A patch of protein surface that mixes acidic side chains with small alanines poses a double problem: a binder must cover the nonpolar spots while leaving the nearby carboxylates with water or a polar partner. The target here, a Beta-Ig-H3/fasciclin protein from Methanoregula, presents such a patch on its helices and adjoining loops.

Target sequence: MPSATGSATIAETLEADGRFSHFIQSIRAAGLYPVLAGKGPLTVCAPTDAAFGLLPRETLAALTGDPQGRLLRVLQYHILYGNLPCSTIKKLNFPKTRLGITVEITEKDGVVLFGGAPVNVPNIACTNGMIHGIGRVVIPR

Starting nanobody: DVQLVESGGGLVQPGGSLRLSCAASESISSFRFMAWYRQGPGEQRELVAVIFKDGRIYYADSVKGRFTISRDNAKNMVYLLMSNLRPEDTAVYYCNRRANGPWGQGTQVTVSS

Here is the predicted structure of the unmutated complex.
């Protein structure tokens, strides 16, 4: 039961979970909440709050100070189209993101790496797709 | 400034049942969701169950089939009926409308053989 195992949208799930507070705040600031609450299907590789804690202070300030530019670009880079469990993602090499450019998918010691960031909270099912928690914020080139 | 008071915890044997209550100081009917979280000894707080404004319900896999969340909007109450309790359910249980606080005192549930 793929989408039926989730009882909430991606947006709602990110809000209630507690591990993605900075990510969902950023999504709201950049105007992407309706996208994550919409029809989908989408797969969101959401940095955890611990992942945001690894950002240099200057980088975080630059993102938060430019929600419609730099922040929006970064957030769109974390969104893939389709309902993609980790078992599917690890077979992709360079899927296109919502930003319109590709992200590299690799694997190390059985852990999927999304643009180099480890998927450490995989396969959170939602009504409109899937969330994978990742251990770093991935900055597009 | 919503005040939330958890109650109904206690000491119970494995396989037992408890009903937790969450009394809110103001109307809960407009909140996007109400949820129960728990924090075991030395552990991070984790989501247990959510009831959304439109009535949809979510449970963490570890409690699915054993716990039931419900609410009474007229009384500003949220409940967690816990059945078939296990030692790993031992924790302080908190209710909230936000996943990151502020938190009340919670109510201790201890499942001990």
């Amino acid at each position: 039961m793929p989408s039926a195992t989730g009882s909430a949208t991606i947006a709602e799930t990110l809000e209630a979970d507690g591990r993605f507070s900075h990510f969902i705040q950023s999504i709201r600031a950049a105007g992407l909440y309706p996208v994550l609450a919409g029809k989908g299907p989408l797969t969101v590789c959401a940095p955890t709050d611990a992942a945001f804690g690894l950002l240099p202070r200057e980088t975080l300030a630059a993102l938060t100070g430019d929600p419609q530019g730099r922040l929006l670009r970064v957030l769109q880079y974390h969104i893939l189209y389709g309902n993609l469990p980790c078992s599917t993602i690890k077979k992709l090499n360079f899927p296109k993101t919502r930003l319109g450019i590709t992200v590299e998918i690799t694997e190390k010691d059985g852990v999927v790496l999304f643009g180099g960031a480890p998927v450490n909270v995989p396969n959170i099912a939602c009504t409109n797709g899937m969330i994978h928690g990742i251990g770093r914020v991935v900055i597009p080139r | 400034d919503v005040q939330l008071v958890e109650s109904g915890g206690g000491l119970v044997q494995p396989g037992g049942s408890l009903r937790l209550s969450c009394a809110a100081s103001e109307s809960i009917s407009s909140f996007r969701f109400m949820a129960w979280y728990r924090q075991g000894p030395g552990e991070q707080r984790e989501l247990v169950a959510v009831i959304f404004k439109d009535g949809r319900i979510y449970y963490a896999d570890s409690v699915k089939g054993r716990f039931t969340i419900s609410r009474d909007n007229a009384k500003n109450m949220v409940y967690l009926l816990m059945s078939n309790l296990r030692p790993e359910d031992t924790a302080v249980y908190y209710c909230n409308r936000r996943a990151n606080g502020p938190w009340g005192q919670g109510t201790q549930v201890t499942v001990s053989s």

Every structure and binding effect described here is computed, and none is measured. Numbering runs sequentially along each chain and follows no antibody scheme.

In the starting model, the binder's Phe33, Leu47, Val50 and Ala99 surround target Ala16, whose backbone hydrogen-bonds to binder Tyr37. The binder's Arg32 and Arg56 pair with target Glu15 and Glu12, respectively. This design is the first incumbent, the best so far, on which each round builds.

In round 1, R32L/F52V is predicted to make a far poorer binder than the incumbent. Arg32, in CDR1, bridges to target Glu15 and hydrogen-bonds to target Tyr33, while Phe52, in CDR2, rests against target Ala8 and Glu12. The variant has no reliable pose, plausibly because leucine cannot make those polar bonds and valine covers less surface.

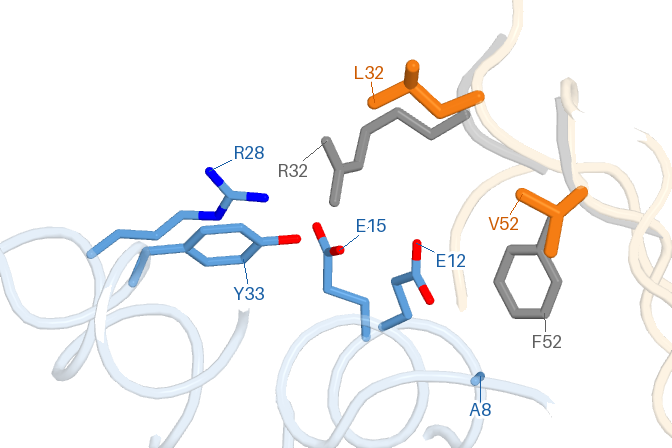
R32L/F52V is overlaid on the earlier pose near target Ala8, Glu12, Glu15 and Tyr33, with old side chains gray, new ones orange and target residues blue. Only one of the repeated predictions is pictured each time, with dashes for its possible hydrogen bonds; the text follows the consensus of the predictions, so the two can differ.

Round 2 sets F52D/A99F against the incumbent, and predicted binding is much weaker, with no dependable placement. Aspartate would put negative charge beside target Glu12, and phenylalanine may be too bulky where Ala99, in CDR3, meets target Ala16.

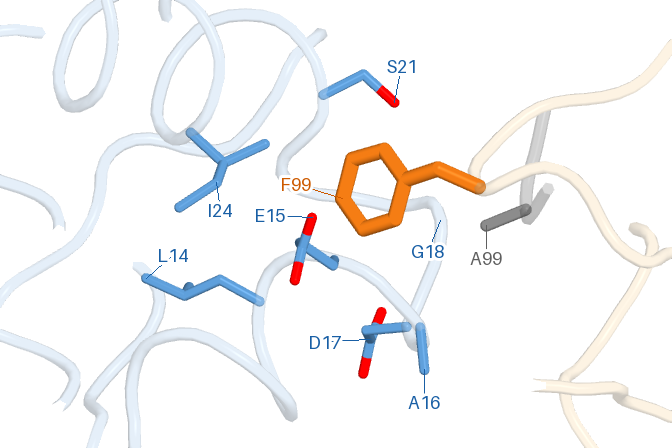
A99F is overlaid on the earlier pose beside target Glu15, Ala16, Asp17 and Gly18.

With F33L/I57W in round 3, the modelled interaction suffers badly and the pose becomes uncertain. Phe33, in CDR1, lies against target Glu15 and Ala16, and leucine may not replace its flat face. Ile57, in CDR2, bonds to target Ser7 through its own backbone, so the contacts say little about tryptophan's effect.

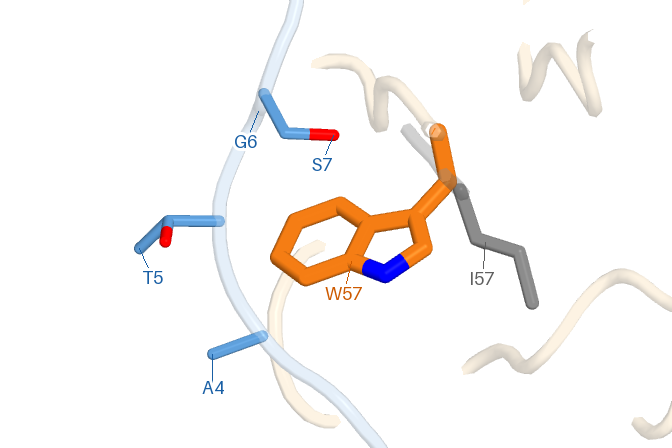
I57W is shown with target Ala4, Thr5, Gly6 and Ser7.

Engineered into the incumbent in round 4, R32K/Y58F is expected to leave binding about the same. Lysine keeps the salt bridge to target Glu15, losing both the bond to target Tyr33 and the proximity to like-charged target Arg28, changes that may offset each other. Either ring at binder position 58 only grazes target Ser7. The incumbent stays.

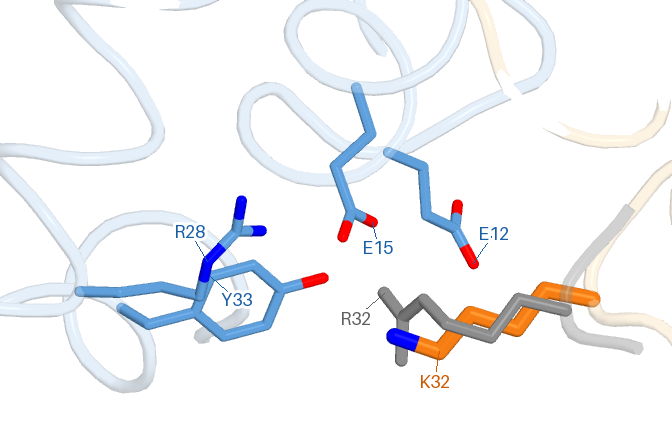
R32K is shown with target Glu12, Glu15, Arg28 and Tyr33.

For F33V/V50I in round 5, predicted affinity declines steeply. Both original residues touch target Ala16, and the variant cannot be placed with confidence. Shrinking one side chain while enlarging the other probably distorts the fit around that methyl group.

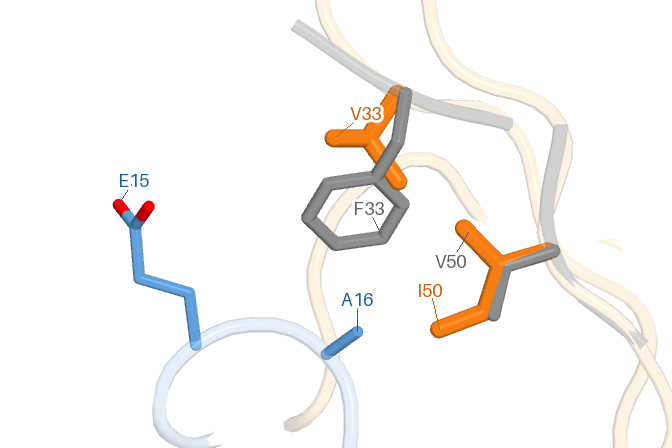
F33V/V50I is overlaid on the earlier pose beside target Glu15 and Ala16.

In round 6, F52W/R98N is predicted to make a far better binder, and it becomes the incumbent. Trp52 lies against target Ala8 and Glu12 as phenylalanine did, and its larger ring may cover them more fully. Neither arginine nor asparagine at CDR3 position 98 makes lasting contact with the target, but an indirect effect is possible, so the gain belongs to the pair.

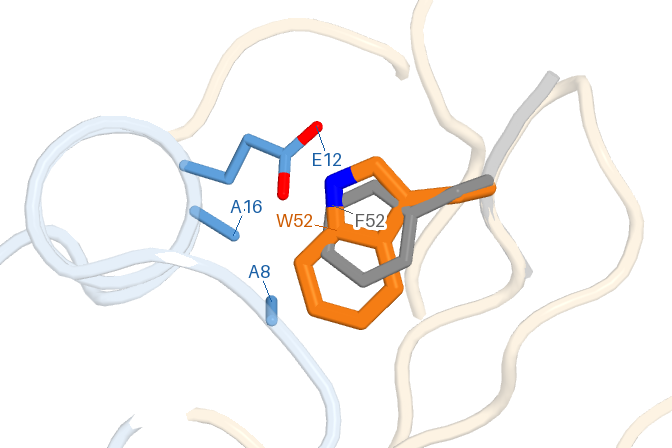
F52W is shown with target Ala8, Glu12 and Ala16.

Round 7 compares I57Y/Y58F with this new incumbent, and predicted binding is weaker. Tyr57 keeps the backbone hydrogen bond to target Ser7, Phe58 still only brushes that serine, and the binder's framework Leu47 gains contact with target Asp17. These contacts do not explain the decline.

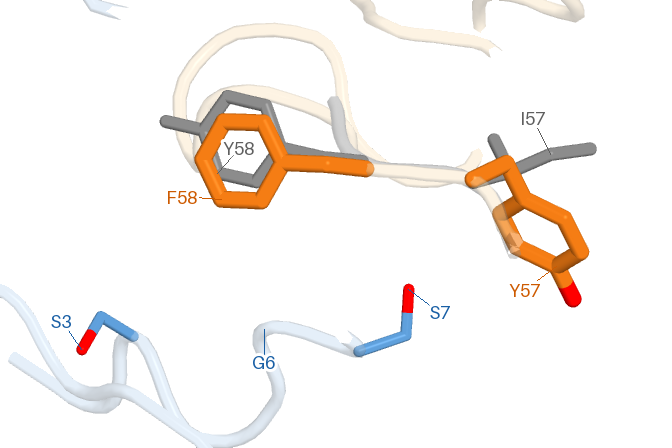
I57Y/Y58F is shown with target Ser3, Gly6 and Ser7.

With R56Y/I57G in round 8, the computed interaction suffers greatly, and no convincing pose emerges. Arg56, in CDR2, both pairs with target Glu12 and hydrogen-bonds to the backbone of target Ser7. Tyrosine lacks its charge, and glycine may loosen the stretch of binder backbone that also holds that serine.

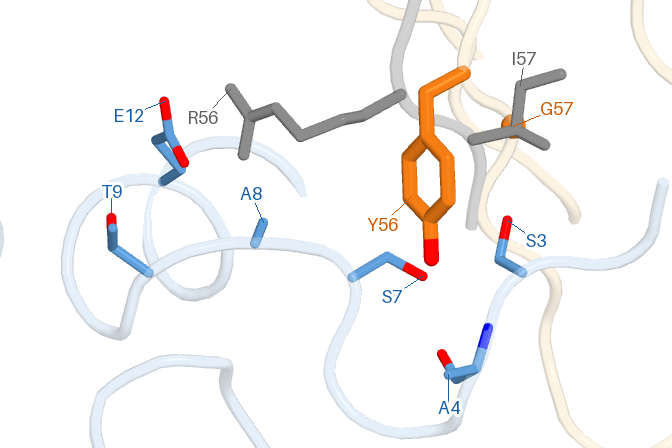
R56Y/I57G is overlaid on the earlier pose near target Ser7, Ala8, Thr9 and Glu12.

Introduced in round 9, W52K/R56N is expected to loosen binding drastically. It removes the ring covering target Ala8 and Glu12 along with the arginine paired to that glutamate. Lysine could in principle supply the missing charge, but the absence of a reliable pose suggests that this is not enough.

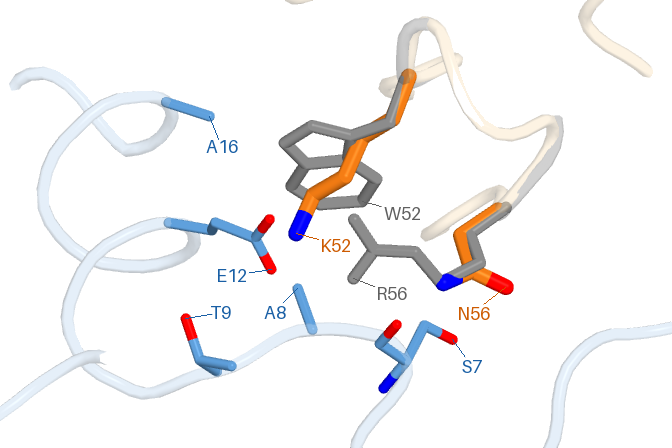
W52K/R56N is overlaid on the earlier pose near target Ser7, Ala8, Glu12 and Ala16.

For F33M/R56M in round 10, predicted affinity falls sharply, leaving the pose unresolved. Methionine is flexible and nonpolar, so it probably reproduces neither the rigid face of Phe33 against target Glu15 and Ala16 nor the polar bonds of Arg56 to target Ser7 and Glu12.

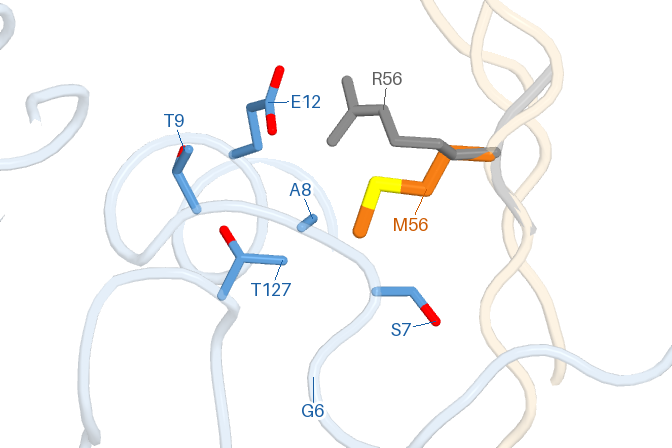
R56M is overlaid on the earlier pose near target Ser7, Thr9, Glu12 and Thr127.

In round 11, R56N/I57L is predicted to give a much poorer binder, with no trustworthy placement. Leucine could still offer a backbone bond to target Ser7, whereas short, neutral asparagine cannot form a salt bridge with target Glu12. Losing Arg56 is the likelier cause, though it is not tested alone.

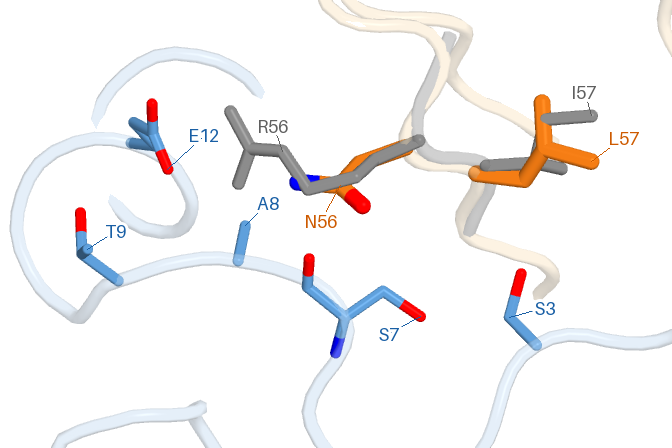
R56N/I57L is overlaid on the earlier pose near target Ser7, Ala8, Thr9 and Glu12.

Round 12 sets R32K/Y58R against the incumbent: predicted binding is tighter, and both substitutions are carried forward. Lys32 keeps the salt bridge to target Glu15, remains near target Arg28, and makes a hydrogen bond to target Tyr33 that Arg32 lacks in the round 6 design. Where Tyr58 skimmed target Ser7, Arg58 reaches from CDR2 to bond with the backbone of target Ala125. Since R32K/Y58F was neutral earlier, this new bond is a plausible source of the gain, although the backgrounds differ.

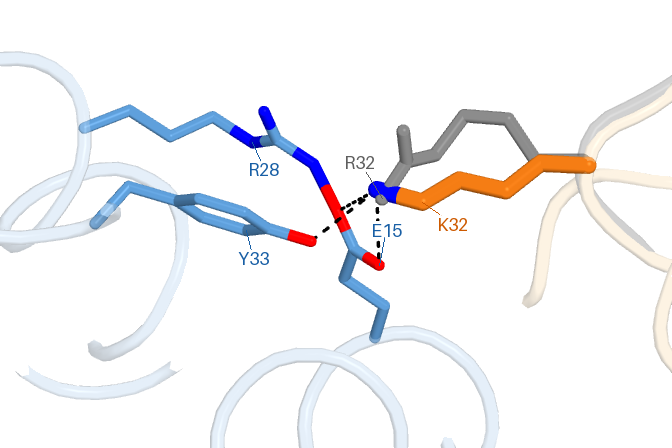
R32K is shown with target Glu15, Arg28 and Tyr33.

With F33E/R56Y in round 13, the modelled interaction suffers severely and no clear pose remains. Glutamate would replace a packing ring with negative charge beside target Glu15, while tyrosine gives up the salt bridge to target Glu12. Both changes seem ill suited to an acidic helix.

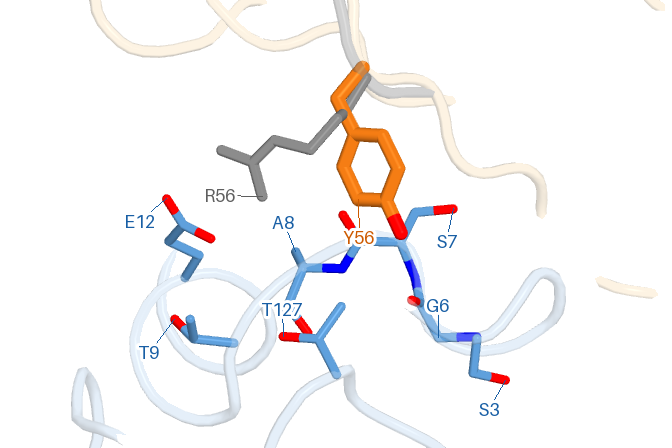
R56Y is overlaid on the earlier pose near target Ser7, Thr9, Glu12 and Thr127.

Built into the incumbent in round 14, F33I/A99F is expected to weaken binding greatly. Both positions originally touch target Ala16, and the variant finds no secure placement. A ring added at binder position 99 apparently cannot make up for one removed at 33, and may itself crowd the helix.

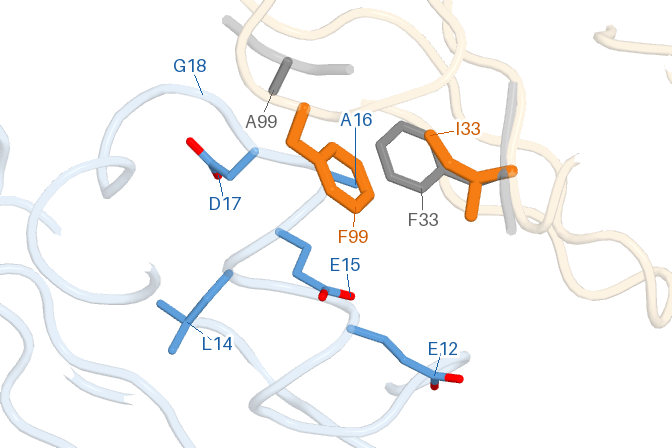
F33I/A99F is overlaid on the earlier pose near target Glu12, Glu15, Ala16 and Asp17.

For I57P/A99K in round 15, computed affinity drops steeply, and the pose is again uncertain. Proline has no amide hydrogen and constrains the chain, which could disrupt the backbone bond to target Ser7. Lysine, despite the acids nearby, may be too long for alanine's place against target Ala16.

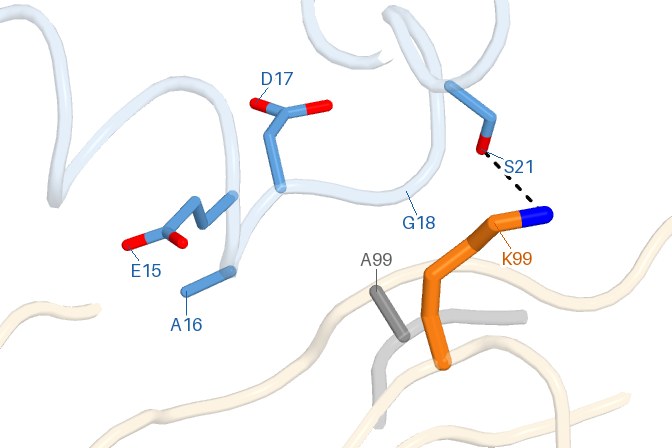
A99K is shown with target Glu15, Ala16, Asp17, Gly18 and Ser21.

In round 16, F33N/V50M is predicted to yield a far poorer binder, without a credible pose. Asparagine puts a small polar group where the ring covered target Glu15 and Ala16, and methionine may overfill the space where Val50, in CDR2, meets that alanine.

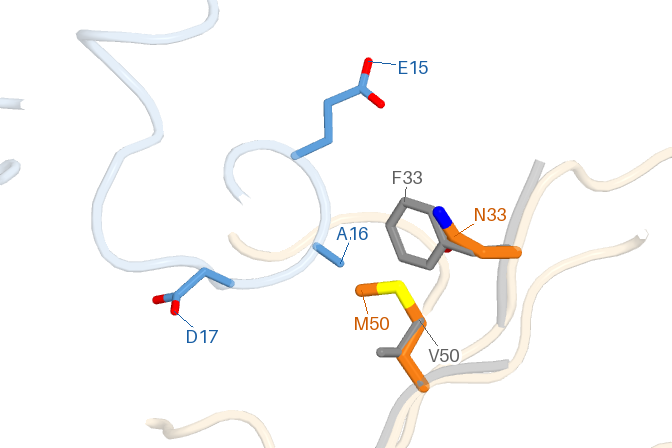
F33N/V50M is overlaid on the earlier pose beside target Glu15, Ala16 and Asp17.

Round 17 compares I57N/A99Y with the incumbent, and predicted binding is much weaker. Asn57 retains the backbone bond to target Ser7. Tyr99 lies against target Gly18 instead of Ala16, which binder Leu47 now touches. The shift suggests that a large ring cannot fit alanine's place, though losing the isoleucine may also matter.

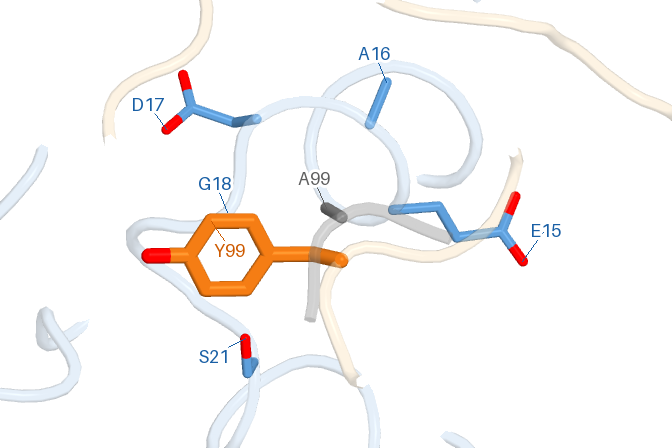
A99Y is shown with target Glu15, Ala16, Asp17, Gly18 and Ser21.

The best design overall comes from round 12. It carries R32K/F52W/Y58R/R98N, has a confidently modelled interface, and is predicted to bind far better than the starting nanobody.

Final sequence: DVQLVESGGGLVQPGGSLRLSCAASESISSFKFMAWYRQGPGEQRELVAVIWKDGRIRYADSVKGRFTISRDNAKNMVYLLMSNLRPEDTAVYYCNRNANGPWGQGTQVTVSS

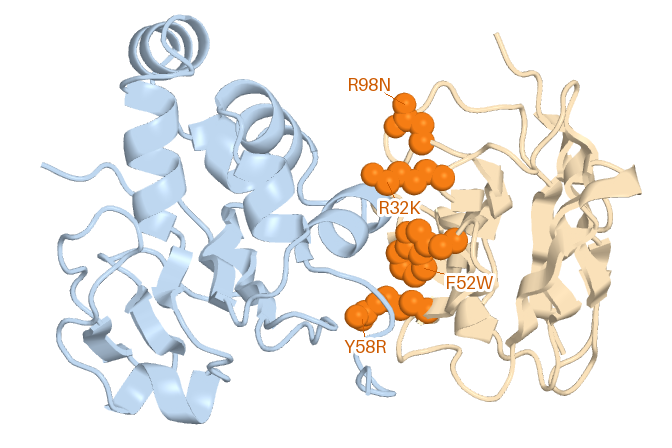
The whole final complex is shown with the target pale blue, the binder pale orange and the side chains changed by R32K/F52W/Y58R/R98N as orange spheres.

For this target, the predictions favor a close nonpolar fit around its Ala16, supplied by the binder's aromatic Phe33 and compact Val50 and Ala99, and a broad ring such as Trp52 over target Ala8 and Glu12. They also favor positive partners for the helix's glutamates: lysine or arginine at binder position 32 for target Glu15, and Arg56 for target Glu12. Hydrogen bonds complete the modelled interface, from binder Tyr37 and Arg58 to the backbones of target Ala16 and Ala125, from the binder's Ile57 backbone to target Ser7, and from binder Asn100 to target Ser21.

Because the substitutions come in pairs, each single-position preference is an inference. Taken together, the predictions argue against replacing the binder's Phe33, Arg56 or Ile57, removing the ring at 52, enlarging 50 or 99, or facing the target's glutamates with more acidic side chains.